User: The target is a pyridoxamine 5'-phosphate oxidase N-terminal domain-containing protein.

Target sequence: MIDFSKFLKENLNGIFTTVENGKPKSRAFQFLFSDGKKVYFCTENNKAVYKQIKENPNVSFCTHKTDFSYVLSISGKATFVNDINLKTRALNEYPMLKEIFKTSDNPVFELFYVDVEEVDTFDFVNGSKKEKI

Starting minibinder sequence: MKDISFEEFVSRLKEFAAQNPDVKVREGKDKDGIPVVYIDLKNGTKLKFSKKFKNFARLLQAVKVYVAGLNL

Predicted complex (target, then binder):
Amino acid sequence: MIDFSKFLKENLNGIFTTVENGKPKSRAFQFLFSDGKKVYFCTENNKAVYKQIKENPNVSFCTHKTDFSYVLSISGKATFVNDINLKTRALNEYPMLKEIFKTSDNPVFELFYVDVEEVDTFDFVNGSKKEKI
Amino acid sequence: MKDISFEEFVSRLKEFAAQNPDVKVREGKDKDGIPVVYIDLKNGTKLKFSKKFKNFARLLQAVKVYVAGLNL
């Protein structure tokens, strides 16, 4: 089983892709944390990405080492959660989020996770690998 | 990831703001005289980070990612 949690923790920033009217939309996003099954992100409920996920939960996140020597993508379905403990964890671990949202109960603060269905990796030693979960 | 000083963080933020009209950066001090940087974004978000914070390299990346997504 590909250990995506360690790689995501070391390479936080990547490209998050959603679907809007059957077409892909992408933007820079930051990984928060994972329990090994669910991969957590956040957004604001006034963003296009929020509406896109609500209408179609199929998403992907791709990140890589700076020199592209290792590339990892996860894909699956996104689910928003109203879990104050996890939101508080996010603010404690990410000072940027603390400054944006101020408190974990800020009504624009939307935490979500991806139930990972597929992991794709590439590196120069092993080539491409795919794992369905 | 290699960390950077507060001074380097502020320098890189100003460089970033010079290329991004959505971002305004100014320096100041808090009530205790500790150096701070203020970042005002066009969506109304106001960020404040003091020299007392640690891990400015990661913070710089987070600011850039957030700004890249302001209208998305």

The structures and binding effects here are computed predictions, presumably sensible estimates, and none has been measured.

What does Phe16Leu do in the binder's first helix?

Advisor: Predicted binding is essentially unchanged. Neither phenylalanine nor leucine keeps up a contact with the target here, so the swap exchanges hydrophobic side chains with no direct role in the interface. The starting design remains the current lead.

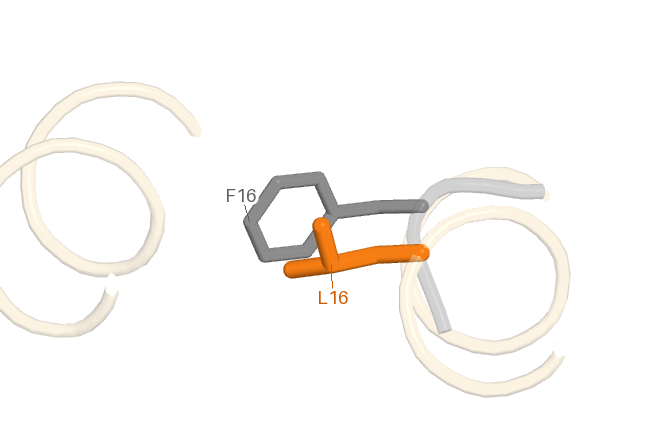
Phe16Leu is shown with the old side chain in gray and the new one in orange; target residues, blue in close-ups, are too distant to appear here. Dashes in these pictures mark polar contacts in a single prediction; the discussion ignores those that don't recur across predictions.

User: What about Phe53Glu, in a binder loop?

Advisor: This swap is predicted to improve binding. Glu53 rests against the target's Pro95, as phenylalanine did, and the binder's Phe49 now reaches that proline too. A flexible, polar side chain may suit this loop better than a ring and let Phe49 settle closer. The candidate becomes the current lead.

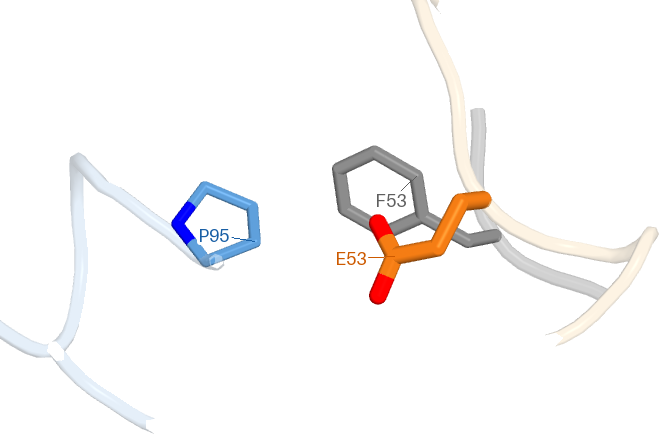
Phe53Glu is shown beside the target's Pro95.

User: And Glu53Tyr at the same position?

Advisor: That candidate is expected to be a weaker binder than the current lead. Tyrosine also lies against the target's Pro95, so the contacts don't explain the difference. Both aromatic residues tried here fare worse than glutamate, which stays.

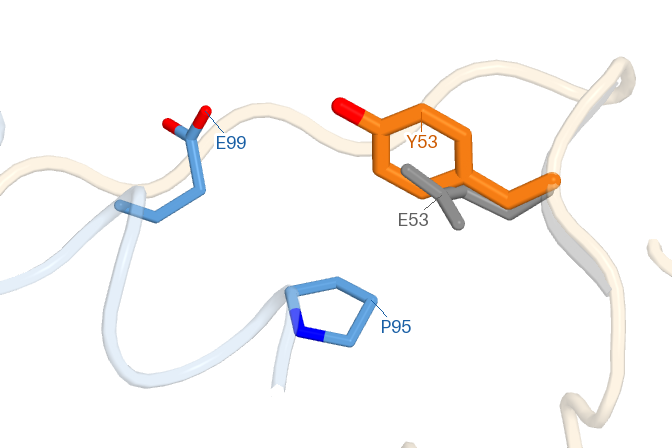
Glu53Tyr appears with target residues Pro95 and Glu99.

User: How does Phe49His fare, on the binder's third strand?

Advisor: The modelled interface deteriorates sharply. Histidine still touches Pro95, Met96 and Glu99 on a target helix, but contacts disappear elsewhere: binder Lys46 loses its backbone hydrogen bond to target Lys102, binder Glu53 leaves Pro95, and binder Ala62 leaves Met96. The smaller, more polar ring probably anchors the binder less well on this largely hydrophobic patch. Phe49 is kept.

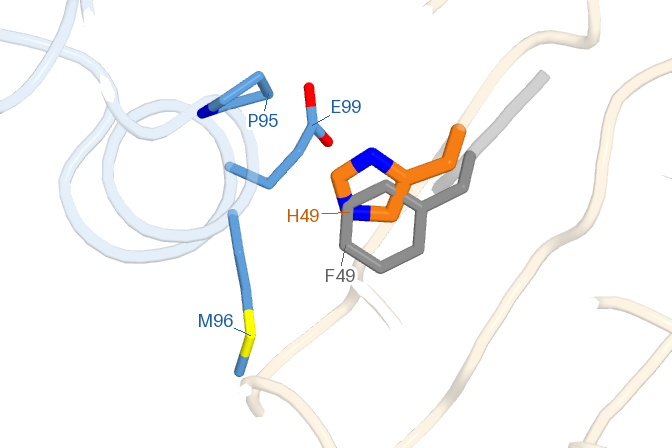
Phe49His is shown against the target's Pro95, Met96 and Glu99.

User: What happens with Gly69Tyr, in the binder's second helix?

Advisor: It is predicted to destabilize the complex. Glycine makes a backbone hydrogen bond to the target's Lys47, whereas tyrosine leans on target Phe29 and Lys47 and hydrogen bonds to Thr43. Meanwhile, binder Leu47 loses touch with target Ile100. Making room for the ring may shift the binder at a cost the new contacts don't repay, so Gly69 stays.

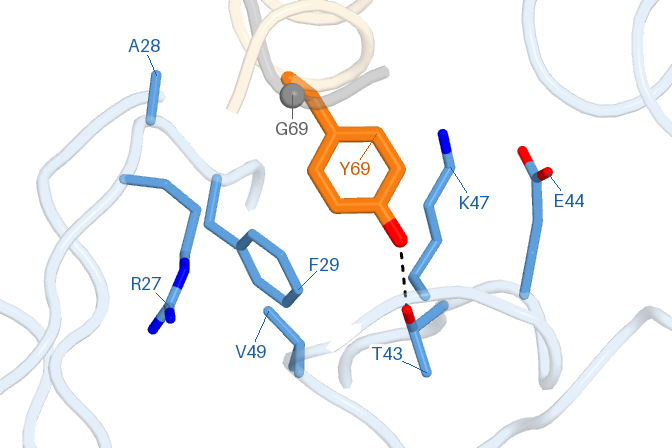
Gly69Tyr is drawn among target residues including Phe29, Thr43 and Lys47.

User: What does Thr45Lys do on the third strand?

Advisor: The modelled interface improves. Threonine only grazes the target's Ile100, while lysine lies against it and hydrogen bonds to its backbone. Reach is the likely reason, since lysine offers a long hydrocarbon stem for packing and an amino group that can donate to a backbone carbonyl. The current lead now carries Lys45 along with Glu53.

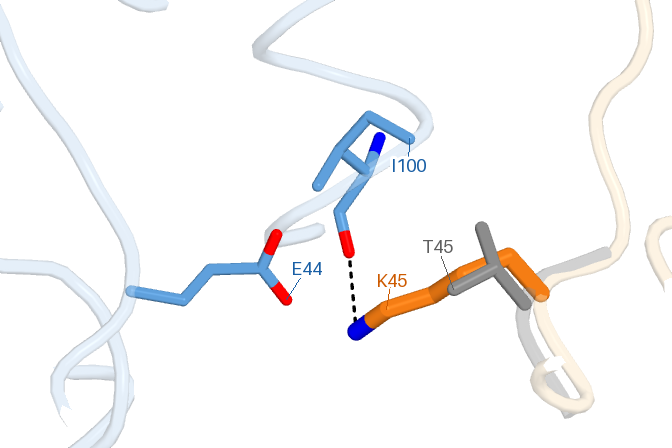
Thr45Lys is shown with the target's Glu44 and Ile100.

User: And Leu47Ile, further along that strand?

Advisor: Binding is expected to stay about the same. Isoleucine covers the target's Met96, Glu99 and Ile100 just as leucine does, although binder Leu59 slips off Met96. The site seems to accept different branching in an aliphatic side chain of the same size. The current lead keeps Leu47.

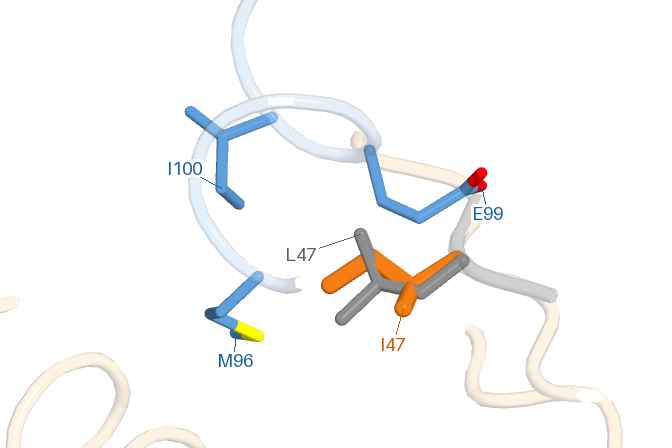
Leu47Ile appears beside target residues Met96, Glu99 and Ile100.

User: What about Leu47Phe?

Advisor: This is predicted to impair binding severely. The ring meets the same target residues as leucine, but its neighbours on the strand are disturbed. Binder Lys45 gives up both its packing and its hydrogen bond with target Ile100, forming a salt bridge with target Glu44 instead, and binder Lys46 loses its backbone bond to target Lys102. The extra bulk plausibly pries this stretch of strand away. Leu47 stays.

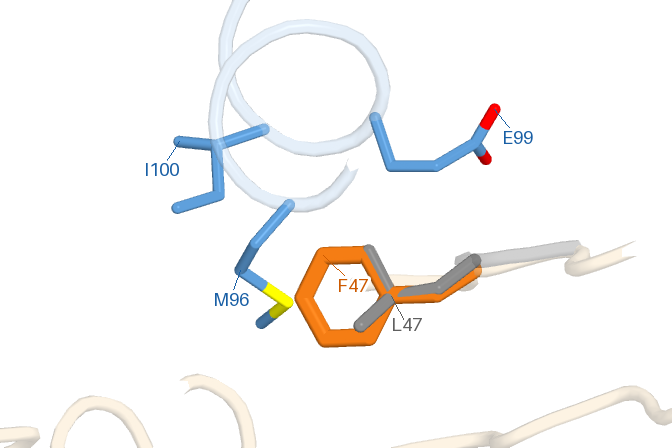
Leu47Phe is shown with the target's Met96, Glu99 and Ile100.

User: How does the candidate with Phe49Trp compare?

Advisor: Its predicted binding is on a par with the current lead's. Tryptophan keeps phenylalanine's contacts with target Pro95, Met96 and Glu99 and adds a hydrogen bond to the backbone of Pro95, a residue that binder Leu59 now touches too. There is apparently room for a larger ring here, but the additions bring no clear benefit, and Phe49 remains.

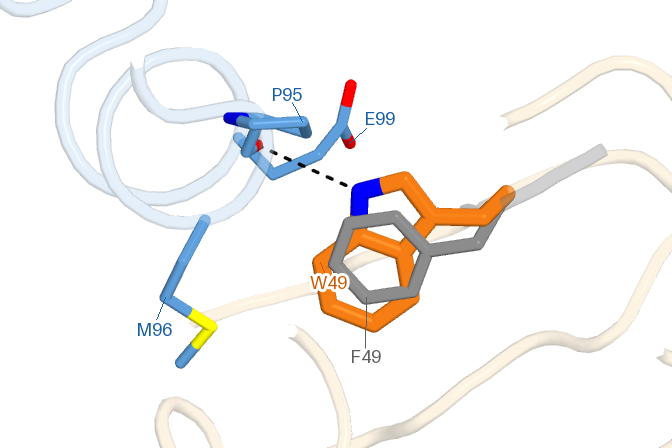
Phe49Trp is drawn next to target residues Pro95, Met96 and Glu99.

User: What is the effect of Tyr66Gln, in the second helix?

Advisor: The candidate is expected to be a much weaker binder. Tyrosine sits against the target's Glu44, Met96 and Ile100 and hydrogen bonds to Glu44, while glutamine retains only Met96 and Ile100. Binder Lys45 also trades its hydrogen bond to the Ile100 backbone for a salt bridge with Glu44. Glutamine probably lacks the reach and broad surface to span this site, so Tyr66 is retained.

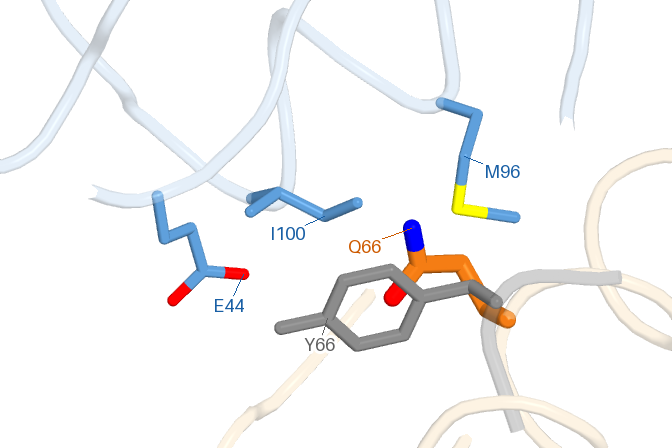
Tyr66Gln is shown with the target's Glu44, Met96 and Ile100.

User: And Leu72Asp, at the binder's C-terminus?

Advisor: That swap is predicted to stabilize the complex. In the current lead, leucine simply rests on the target's Arg27. Aspartate forms a salt bridge with that arginine and hydrogen bonds to the backbone of target Ala48 and Val49. A carboxylate appears well matched to a spot offering both a positive charge and backbone amides. Asp72 joins Glu53 and Lys45 in the current lead.

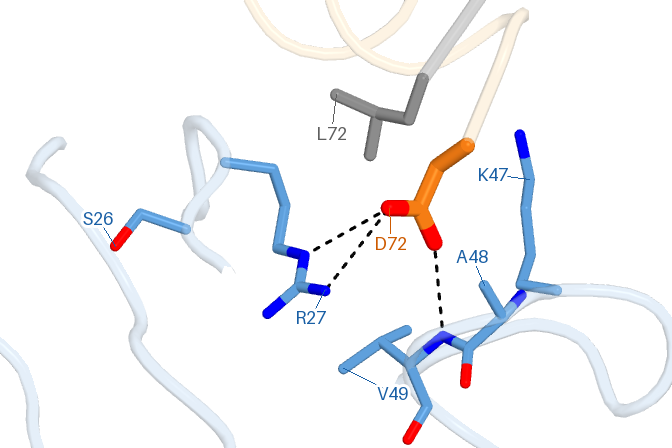
Leu72Asp appears among target residues including Arg27, Ala48 and Val49.

User: What does Leu59Gln do in the second helix?

Advisor: It is predicted to impair binding. Leucine contacts the target's Met96, whereas glutamine lies against Pro95 instead. Binder Phe49 also loses target Glu99, and binder Glu53 loses Pro95. A polar amide is presumably a poorer partner for methionine, and the nearby packing may loosen as a result. Leu59 stays.

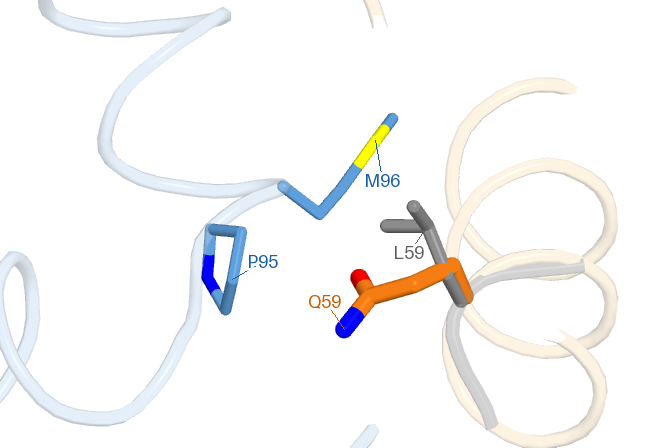
Leu59Gln is shown beside the target's Pro95 and Met96.

User: Back at binder position 66, what about Tyr66Phe?

Advisor: The modelled interface deteriorates. Phenylalanine still meets target Met96 and Ile100, but it neither hydrogen bonds to Glu44 nor presses against it. Because the swap removes only the hydroxyl, it suggests that this group matters in its own right. The setback is smaller than glutamine's on an earlier lead, hinting that the ring contributes as well. Tyr66 is kept.

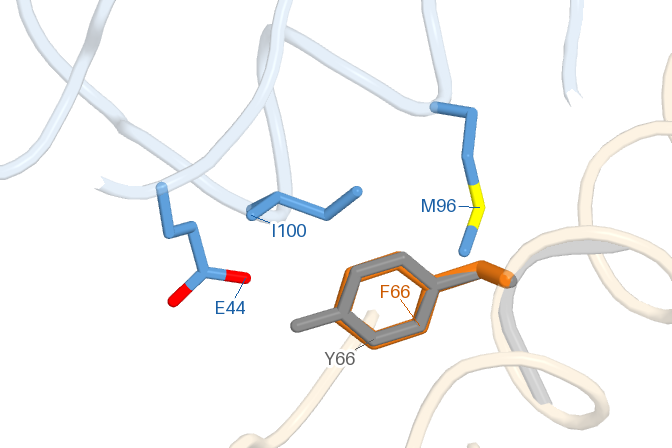
Tyr66Phe is drawn with target residues Glu44, Met96 and Ile100.

User: How does Leu70Met fare, near the end of that helix?

Advisor: The predicted stability of the complex hardly moves. Leucine only brushes the target's Lys47, and methionine makes a backbone hydrogen bond to it. Such a bond needs no particular side chain and may reflect a small local shift. The swap is not carried forward.

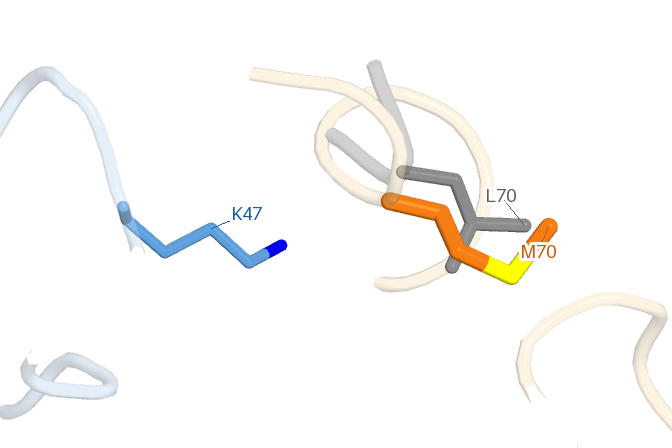
Leu70Met appears next to the target's Lys47.

User: And Lys64Phe, in the same helix?

Advisor: No real change in binding is predicted. Neither residue makes a lasting contact with the target, even though this helix supplies much of the interface. Position 64 probably points away from the target, leaving the ring no partner there. The current lead keeps Lys64.

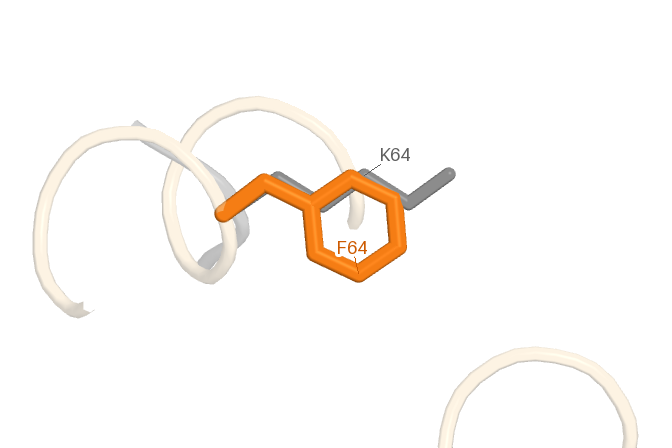
Lys64Phe is shown with no target residue near enough to draw.

User: What happens with Ala62Ile, also in that helix?

Advisor: The swap is predicted to destabilize the complex. Alanine touches only the target's Met96, and isoleucine extends to Gln30 and Tyr94 as well. However, binder Leu59 comes off Met96, and binder Tyr66 no longer rests against target Glu44. The bulkier, branched residue may act as a wedge that displaces its neighbours, so Ala62 stays.

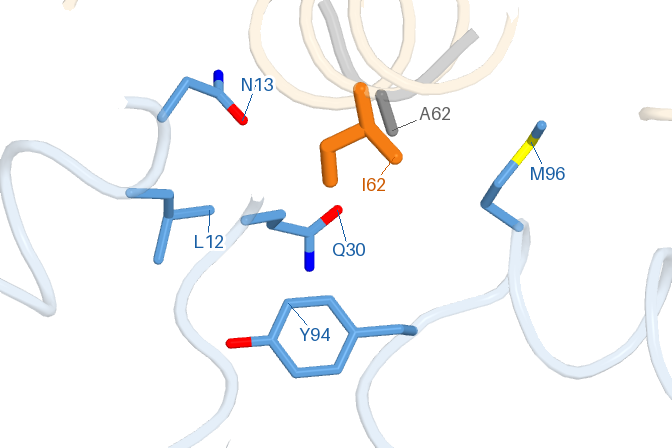
Ala62Ile is drawn among target residues including Gln30, Tyr94 and Met96.

User: What about Lys46Asn, on the third strand?

Advisor: The modelled interface holds steady. Asparagine makes the same backbone hydrogen bond to the target's Lys102 as lysine does. The contact runs through the binder's main chain, which likely explains why this change of side chain matters little. Lys46 remains.

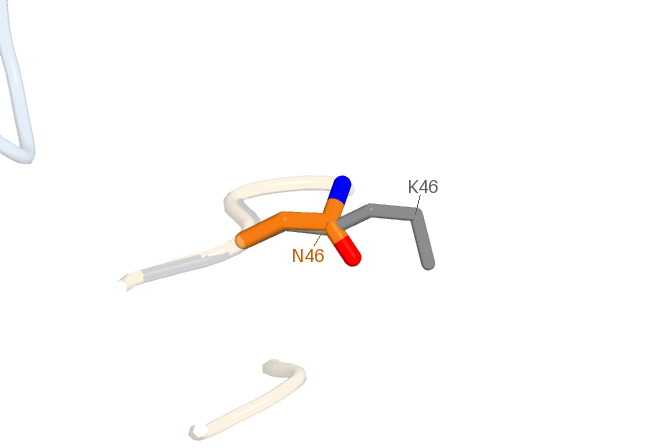
Lys46Asn is shown without target residues, as none is close enough to be drawn.

User: And Phe49Asp, on the same strand?

Advisor: This candidate is expected to be a far weaker binder. The ring's packing against target Pro95, Met96 and Glu99 disappears, and aspartate puts a negative charge near that of Glu99. Binder Glu53 also loses Pro95, while binder Leu59 and Ala62 lose Met96. Lost hydrophobic cover and charge repulsion probably both contribute. Phe49 is retained.

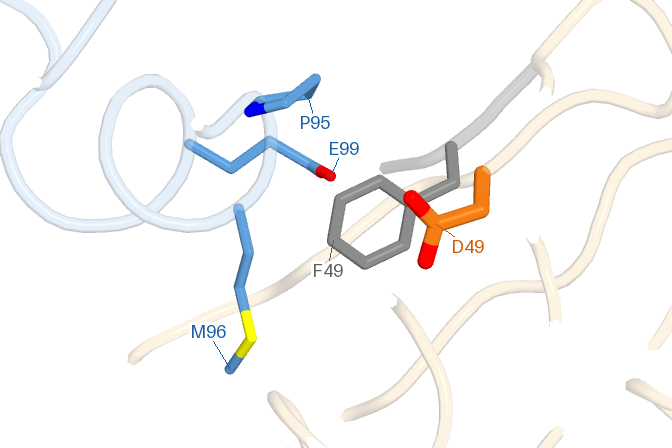
Phe49Asp appears with the target's Pro95, Met96 and Glu99.

User: Which design comes out best overall?

Advisor: It is the current lead, carrying Thr45Lys, Phe53Glu and Leu72Asp, and it is expected to be a much stronger binder than the starting design.

Final sequence: MKDISFEEFVSRLKEFAAQNPDVKVREGKDKDGIPVVYIDLKNGKKLKFSKKEKNFARLLQAVKVYVAGLND

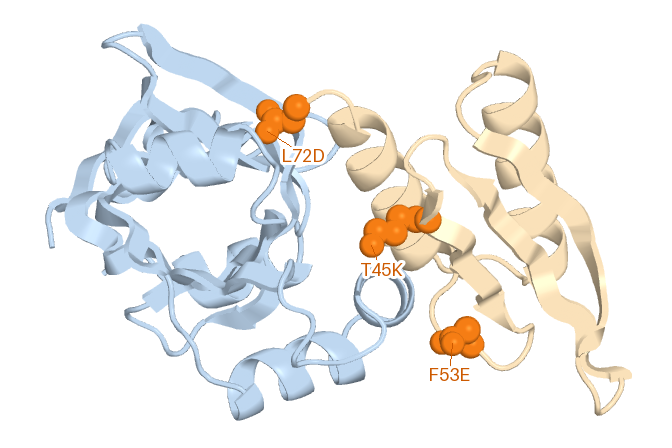
The final complex is shown with the target in pale blue, the binder in pale orange, and the side chains from Thr45Lys, Phe53Glu and Leu72Asp as orange spheres.

User: What does this target want from a binder?

Advisor: The predictions favor a closely fitted hydrophobic surface around the target's Pro95, Met96 and Ile100. On the binder, that means a large aromatic at 49, either phenylalanine or tryptophan, with leucine or isoleucine at 47, leucine at 59 and a small alanine at 62. Tyrosine is preferred at 66, where it joins this packing and hydrogen bonds to target Glu44. Binder Arg58, Val63 and Val65 also contact the target, but no swap tests them.

Around that core, the predictions favor polar side chains: lysine at 45 to reach the backbone of target Ile100, aspartate at 72 to pair with target Arg27 and the backbone of Ala48 and Val49, and glutamate at 53, for less obvious reasons. Backbone hydrogen bonds from binder Lys46, Lys48 and Gly69 to target Lys102, Glu99 and Lys47, respectively, complete the modelled interface.

The predictions argue against histidine or aspartate at binder position 49, glutamine at 59, aromatic rings at 53, removing the hydroxyl at 66, and extra bulk at 47, 62 or 69. A larger side chain can touch more of the target and still give weaker predicted binding when contacts elsewhere are lost.